The target is a DUF2442 domain-containing protein from an unclassified Spirochaetota, and its sequence may represent a single domain: MLKIKDIKWVNGYKIKVLFDGNNEKICDLSDFLEKGDFVELKDISLFKQFRNTGLSIEWPNELDLSSDTLFYIGN

The starting binder is a nanobody (VHH) of 126 residues: EVQLVESGGGLVQAGDSLRLSCTASGRSVFSSAVAWFRQAPGKEREFVSVILDVLGLTDYADSVRGRFSISADSAKNTVYLQMNSLKPEDTAVYYCAVDRKIRITGVDLIENYKHWGQGTQVTVSS

This is the structural model for those sequences.
Amino acid sequence: MLKIKDIKWVNGYKIKVLFDGNNEKICDLSDFLEKGDFVELKDISLFKQFRNTGLSIEWPNELDLSSDTLFYIGN
Amino acid sequence: EVQLVESGGGLVQAGDSLRLSCTASGRSVFSSAVAWFRQAPGKEREFVSVILDVLGLTDYADSVRGRFSISADSAKNTVYLQMNSLKPEDTAVYYCAVDRKIRITGVDLIENYKHWGQGTQVTVSS
């Protein structure tokens, strides 16, 4: 599983993820926010409170997307 | 806290169908990995099927592929396992399990699932 070196907020519901090995991807999470627990992240202040666990992104409401998920959805 | 309740098990004849339900509370099935595992007498608990509804992804163990179908109804916070063409070998306790993390690899690994239902018995007689 790829390590995540850094995660930065870009704008809106987009994050920039720097993976180990200098691979960098932009993940647009807009489509995730339509259902379930992800609806809470429409609150942009909550969305921006993510943390890098080293192998995932995690929010205070305990949502967690692993590095392989971020790599899969990123561009 | 995540709580899971399975239902729909029973005694059926080979060739019959059953639909299992797993209703969750404390977490949305849309934003979780939701899997079915089963345990036959004297055997280890084994992966059956998984749905990652937020990603539109499903997967199945080879032994059930083409016969079982997993789906989700996020409005009811419920995941279904439609089991068709049942065989005596499908006899087991079926467990619903949830992984709070959305991951694409290791969806079939039992150790990744931290929240489990109590199981529902499926018995298929010949």
């Amino acid at each position: 599983m790829l390590k995540i070196k850094d995660i930065k907020w870009v704008n809106g519901y987009k994050i920039k993820v720097l993976f180990d090995g200098n691979n960098e991807k932009i993940c647009d999470l807009s489509d995730f926010l339509e259902k379930g627990d992800f609806v809470e992240l429409k609150d942009i202040s909550l969305f921006k409170q993510f943390r890098n666990t080293g192998l995932s992104i995690e929010w205070p409401n305990e949502l967690d997307l692993s590095s392989d998920t971020l790599f899969y959805i990123g561009n | 806290e995540v709580q899971l309740v399975e239902s729909g098990g029973g005694l059926v004849q080979a060739g019959d169908s059953l639909r299992l339900s797993c209703t969750a509370s404390g977490r949305s099935v849309f934003s979780s990995a939701v899997a079915w595992f089963r345990q036959a007498p004297g055997k280890e608990r084994e992966f059956v099927s998984v749905i990652l509804d937020v990603l539109g992804l499903t997967d199945y163990a080879d032994s059930v592929r083409g016969r079982f179908s997993i789906s989700a109804d996020s409005a009811k916070n419920t995941v279904y396992l439609q089991m068709n063409s049942l065989k005596p070998e499908d006899t087991a306790v079926y467990y619903c399990a949830v992984d709070r993390k959305i991951r694409i690899t290791g969806v079939d690994l039992i150790e990744n699932y931290k929240h489990w239902g109590q199981g529902t018995q499926v018995t298929v007689s010949s």

The site combines a hydrophobic patch (F32, F38, L65), a strand carrying E62, D64 and S66, and a helical face bearing D68, T69 and Y72. In the starting design, CDR1 lies against the target's K35 to F38, CDR2 meets F32 and T69, and CDR3 follows the strand onto the helix. Numbering is sequential along each chain, with no antibody scheme applied. All structures and binding effects described here are predicted, not measured. Each candidate is made from, and compared with, the best design so far, called the parent.

F30A+I102F ranks worse than the starting design. In CDR1, the small A30 still touches the target's K35 but no longer reaches G36. In CDR3, I102 rests on the target's F38 and L65 while its backbone hydrogen-bonds to D64, S66 and T69. Phenylalanine extends the packing to F32 and T69 but gives up the backbone bond to T69. The cost could come from lost surface at 30, a displaced backbone at 102, or both, and neither replacement is kept.

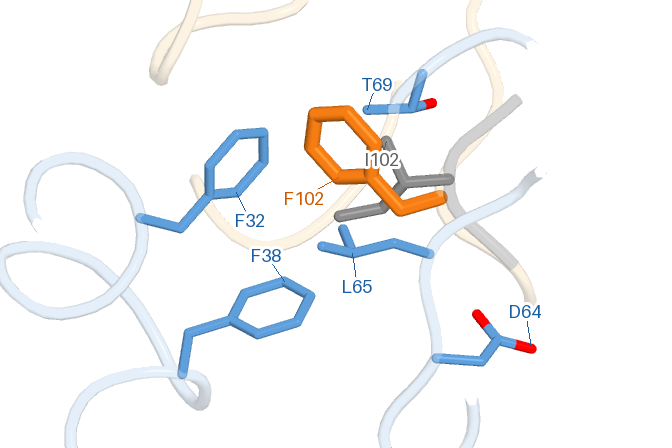
The binder's I102F is shown with target residues F32, F38, D64, L65 and T69, with the old side chain gray, the new one orange and the target blue. Dashes in these pictures mark polar contacts in a single prediction; the discussion ignores those that don't recur across predictions.

With K101M, predicted affinity rises. The CDR3 lysine packs against the target's D64 and forms a salt bridge with it, whereas methionine forgoes the bridge and lies across both D64 and S66. An exposed ion pair often earns little once water has been stripped from its charges, so broader coverage of the strand may be worth more than this particular bridge. The candidate becomes the parent.

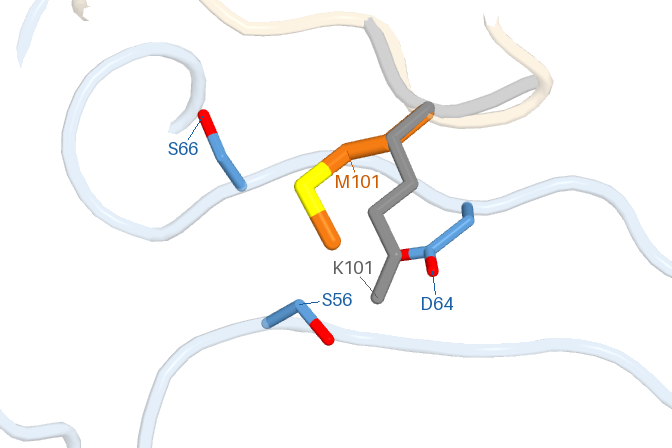
K101M is shown beside the target's S56, D64 and S66.

T105I also comes out ahead in the prediction. The binder's threonine hydrogen-bonds to the target's D68 through both its backbone and its hydroxyl. Isoleucine retains the backbone bond and packs against D68 instead, while the binder's R100 gains a hydrogen bond to the backbone of E62. The hydroxyl therefore appears dispensable, perhaps because water serves the aspartate equally well. I105 is carried forward.

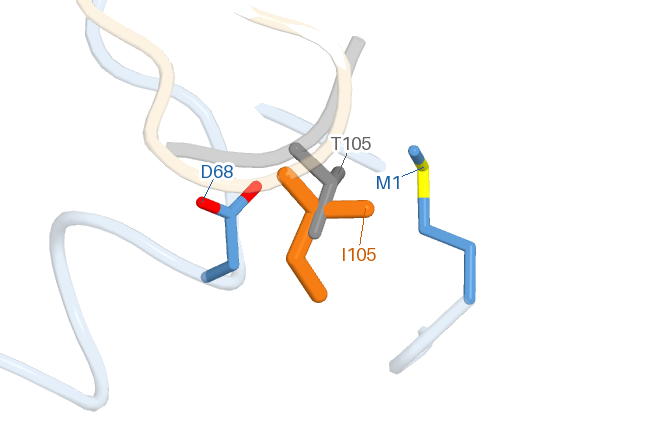
T105I is shown with M1 and D68 of the target.

Computed binding goes down with I104V. Both side chains at this CDR3 position lie against the target's Y72, and the backbone bond to D68 persists. Valine even adds packing on D68, so the contacts do not explain the decline, although a residue one carbon shorter may fit the tyrosine less snugly. The parent keeps I104.

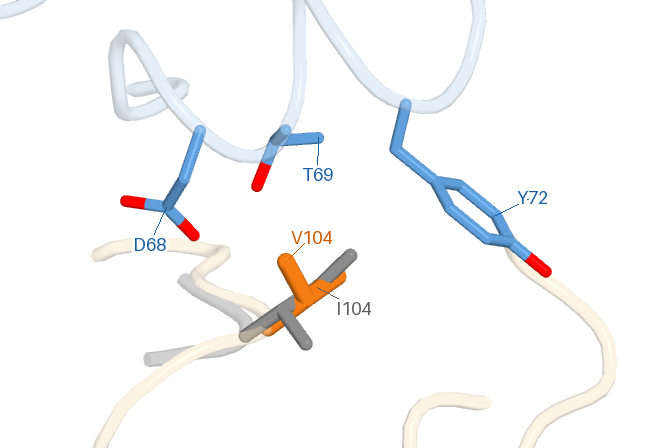
I104V is shown against the target's D68, T69 and Y72.

F30W+I102W ranks far worse, and the complex can no longer be modelled with confidence. In the parent, the binder's F30 covers K35, G36 and F38 of the target, and I102 sits against L65 and T69 with its backbone paired to the strand. No reliable contacts can be given for either tryptophan. Crowding is plausible, but it cannot be assigned to one position, and the pair is discarded.

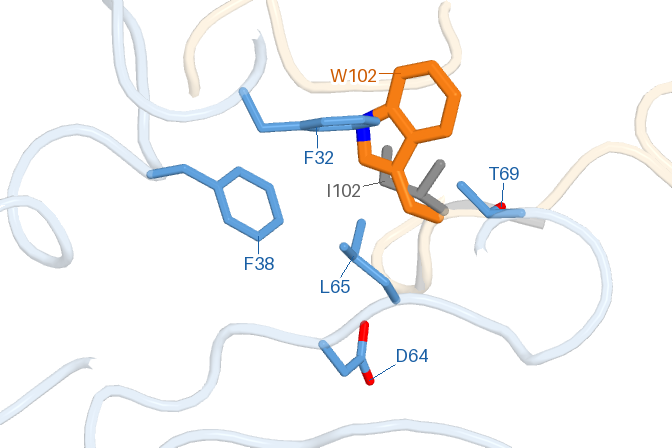
I102W is shown with target residues F32, F38, D64, L65 and T69.

The combination F30Y+M101V is computed to be favorable. Tyrosine preserves the ring's packing on the target's K35, G36 and F38, with no evident partner for its hydroxyl. Valine stays on D64 but loses S66, and the neighboring binder residue R100 gains a salt bridge to E58. Since valine covers less than methionine, coverage alone cannot account for the gain, though its β-branched shape may suit an extended backbone. Neither replacement can be credited separately, and both enter the new parent.

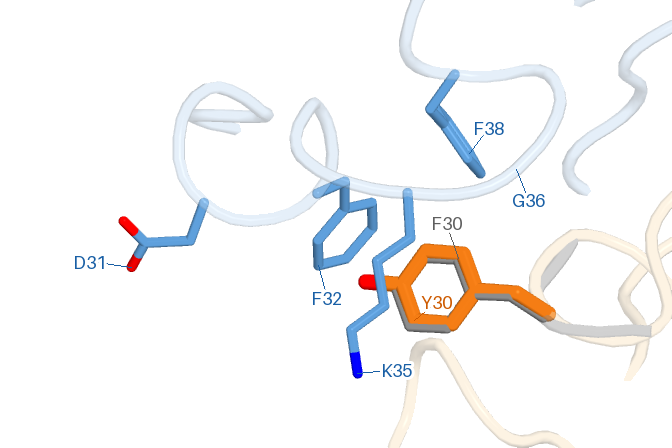
F30Y is shown among the target's D31, F32, K35, G36 and F38.

L57K leaves the ranking essentially unchanged. This CDR2 residue leans on the target's Y72 as either leucine or lysine, and the binder's V101 picks up contact with S66. The methylene chain of lysine can presumably stand in for leucine while its charge remains in solvent. With no clear gain, L57 stays.

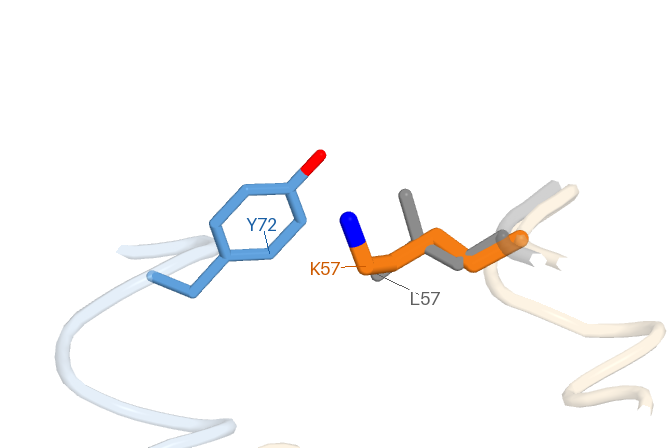
L57K is shown next to the target's Y72.

Predicted affinity falls sharply with L55W. The CDR2 leucine normally nestles against the target's F32 and T69, but with tryptophan no dependable binding arrangement emerges. Because this is a lone replacement, the loss belongs to position 55, where a rigid indole is probably too large for the space. The parent is retained.

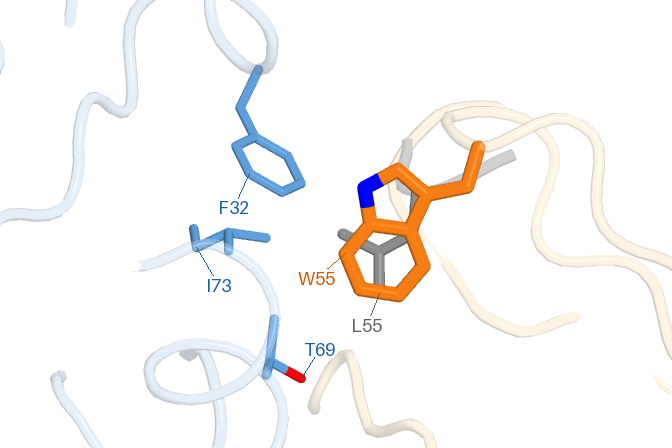
L55W is shown with F32, T69 and I73 of the target.

R100T ranks about level with the parent. The CDR3 arginine forms salt bridges with the target's E58 and D64 and a hydrogen bond to the backbone of E62, while threonine only grazes D64. The binder's R27 takes up a bond to the E62 backbone, which may partly compensate. Even so, the arginine's elaborate network seems to contribute little on balance. The replacement is not adopted.

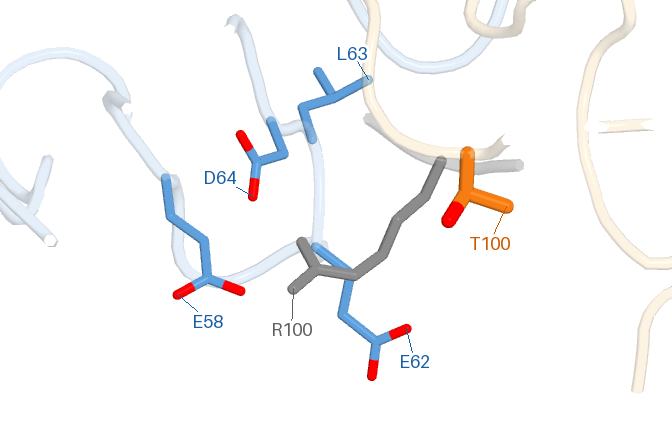
R100T is shown near the target's E58, E62, L63 and D64.

L57W+I102T comes out far behind in the prediction. W57 remains on the target's Y72, but T102 loses the packing on F38 and L65 and the backbone bonds to D64 and T69. The binder's Y30 and V54 also slip off G36 and F38, respectively. A small polar residue is a poor match for the hydrophobic patch, which makes T102 the likelier cause, although a cost from W57 is not excluded. Both are dropped.

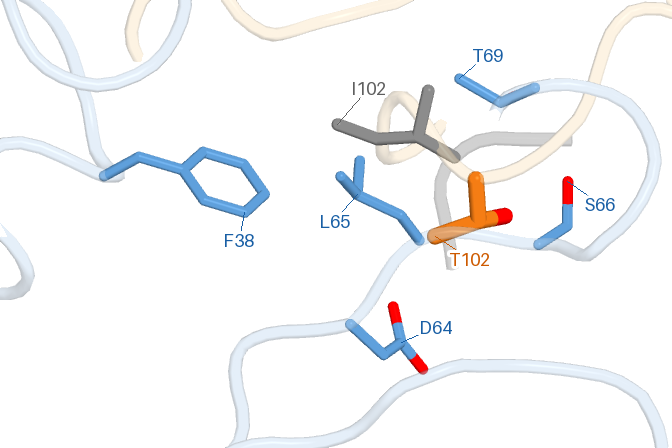
I102T is shown with the target's F38, D64, L65, S66 and T69.

For R100Y+I102V, computed binding drops steeply. Y100 makes no lasting contact in place of the arginine's salt bridges. V102 keeps the backbone bonds and the packing on the target's F38 and L65, and adds F32, yet the binder's Y30 and V54 again leave G36 and F38. The neutral result of R100T suggests that losing arginine is not explanation enough. The tyrosine's bulk or the valine's shorter reach may shift the binder, and the parent stands.

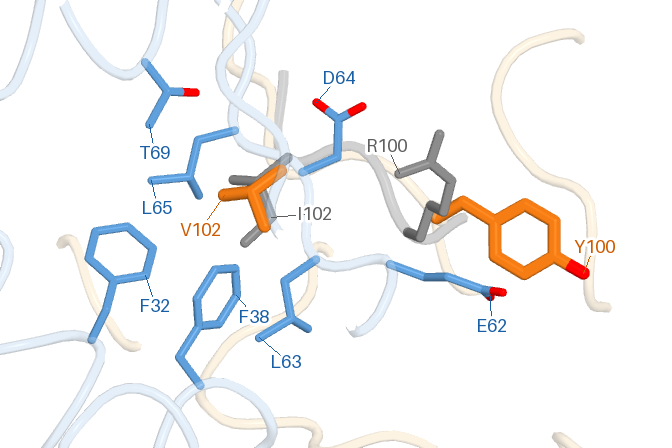
I102V and R100Y are shown with target residues F32, F38, E62, L63, D64, L65 and T69.

I104V+I105T is computed to be strongly unfavorable. Locally little seems amiss: V104 touches the target's D68, T69 and Y72, T105 regains its hydroxyl bond to D68, and both backbone bonds survive. Farther away, CDR1 loses packing on G36 and D37, and CDR2 on F38. The direction agrees with the earlier single replacements, in which isoleucine ranks above valine at 104 and above threonine at 105. Both isoleucines remain.

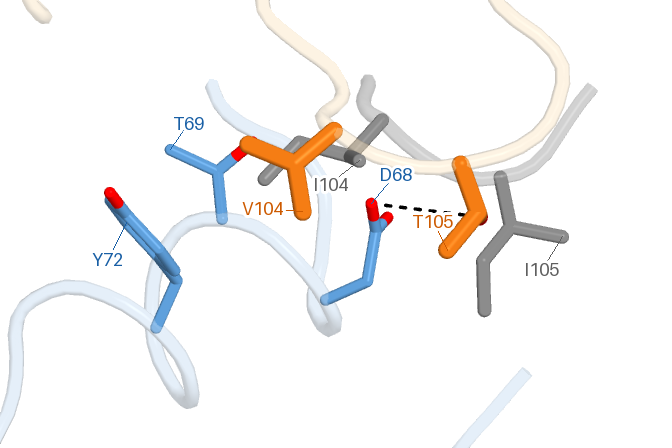
I104V and I105T are shown along the target's D68, T69 and Y72.

I102Q ranks much worse. Glutamine maintains the backbone bonds to the target's D64, S66 and T69 and still touches L65, but it loses F38. The binder's R100 also trades its contacts with E58, D64 and the E62 backbone for a salt bridge to E62. This single replacement shows that backbone pairing is insufficient in the prediction, probably because a polar amide cannot substitute for hydrocarbon against F38. I102 is retained.

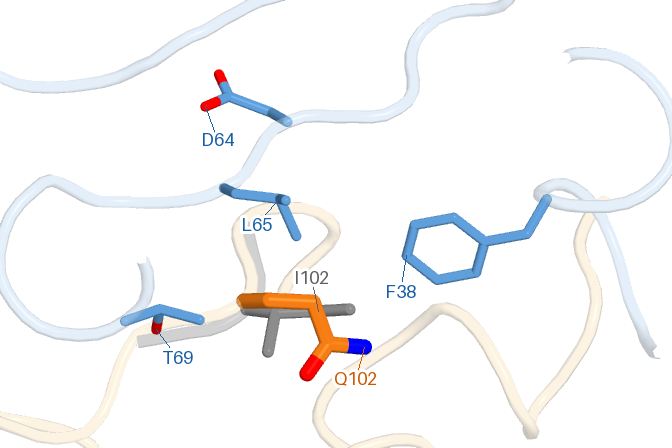
I102Q is shown with F38, D64, L65 and T69 of the target.

L55I+R103P brings a large fall in predicted affinity. Isoleucine at 55 leaves the target's F32 and T69 for Y72, and the binder's S31 loses its hold on D37. In CDR3, R103 only brushes S66, D68 and T69, and proline only D68, but proline also constrains the backbone between the closely engaged I102 and I104. Either the altered branching at 55 or that constraint could be responsible. Neither is kept.

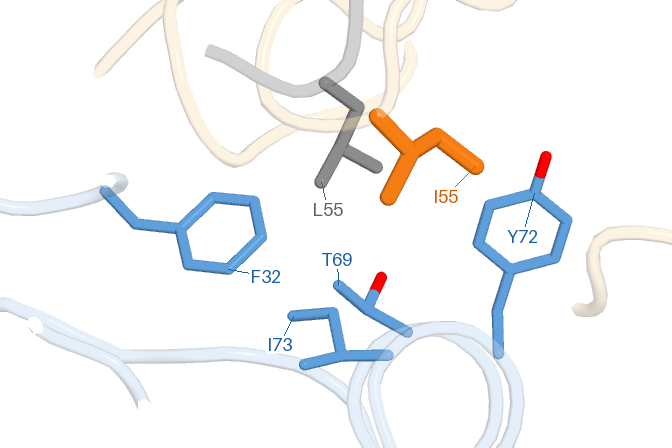
L55I is shown with the target's F32, T69, Y72 and I73.

S31A+R100H comes out behind in the prediction. The CDR1 serine hydrogen-bonds to the backbone of the target's D37 and packs on D37 and F38, whereas alanine retains only F38. H100 makes just a glancing contact with D64 in place of the arginine's network. Given that threonine is tolerated at 100, the missing serine hydroxyl is the more likely cause, though the pair does not isolate it. The parent is unchanged.

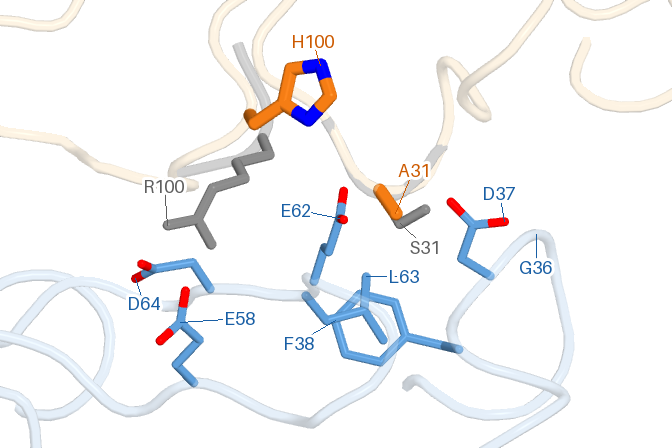
S31A and R100H are shown with target residues G36, D37, F38, E58, E62, L63 and D64.

Computed binding goes up with L52R+V101R. Position 52 in CDR2 has no stable target contact before or after. At 101, valine touches only the target's D64, while arginine packs along S56, D64 and S66, hydrogen-bonds to S56 and restores a salt bridge to D64. The binder's I104 also gains packing on D68 and T69. Arginine seems to unite the coverage of methionine with the charge of lysine, although R52 may contribute indirectly near this acidic surface. Both are carried forward.

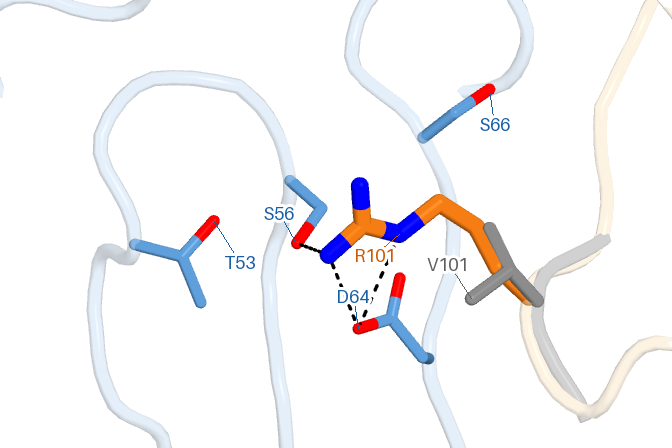
V101R is shown with the target's T53, S56, D64 and S66.

S31M ranks far below the new parent. Methionine packs on the target's F32 and F38 but abandons the serine's hydrogen bond and packing at D37. The binder's I102 loses F38, and R100 loses its bonds to D64 and the E62 backbone. The longer side chain may intrude on the surface that I102 occupies, and like alanine it has no hydroxyl to offer. S31 stays.

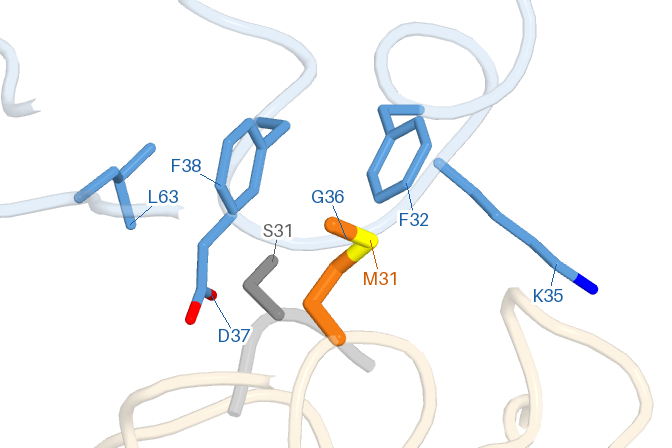
S31M is shown among the target's F32, K35, G36, D37, F38 and L63.

The best design overall is thus the candidate made with L52R+V101R. It differs from the start by F30Y+L52R+K101R+T105I, ranks far better, and has a confidently predicted interface.

Its sequence is: EVQLVESGGGLVQAGDSLRLSCTASGRSVYSSAVAWFRQAPGKEREFVSVIRDVLGLTDYADSVRGRFSISADSAKNTVYLQMNSLKPEDTAVYYCAVDRRIRIIGVDLIENYKHWGQGTQVTVSS

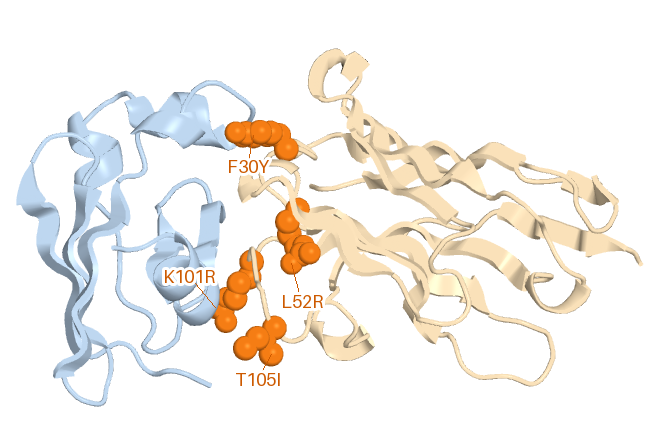
The final complex is shown with the target pale blue, the binder pale orange and the side chains that differ from the start as orange spheres.

Against this target, the predictions favor a CDR3 whose backbone bonds to D64, S66, D68 and T69 and whose side chains fit closely around those bonds. Isoleucine is preferred at binder position 102, against the target's F38 and L65, at 104, against Y72, and at 105, against D68. Position 101 accepts several chemistries, with the best design using an arginine that spans S56, D64 and S66. In the other loops, the favored arrangement has an aromatic ring at 30 over the target's K35 and G36, a small serine at 31 bonded to D37, and leucine at 55 between F32 and T69. Positions 57 and 100 are more permissive, tolerating lysine and threonine, respectively.

The predictions argue against glutamine at 102, methionine at 31, tryptophan at 55 and valine at 104. Other replacements at 102, and proline at 103, also accompany losses, though only in combinations. An added salt bridge or hydrophobic contact is no guarantee of higher predicted affinity, and is best judged by whether the surrounding packing and backbone bonds survive.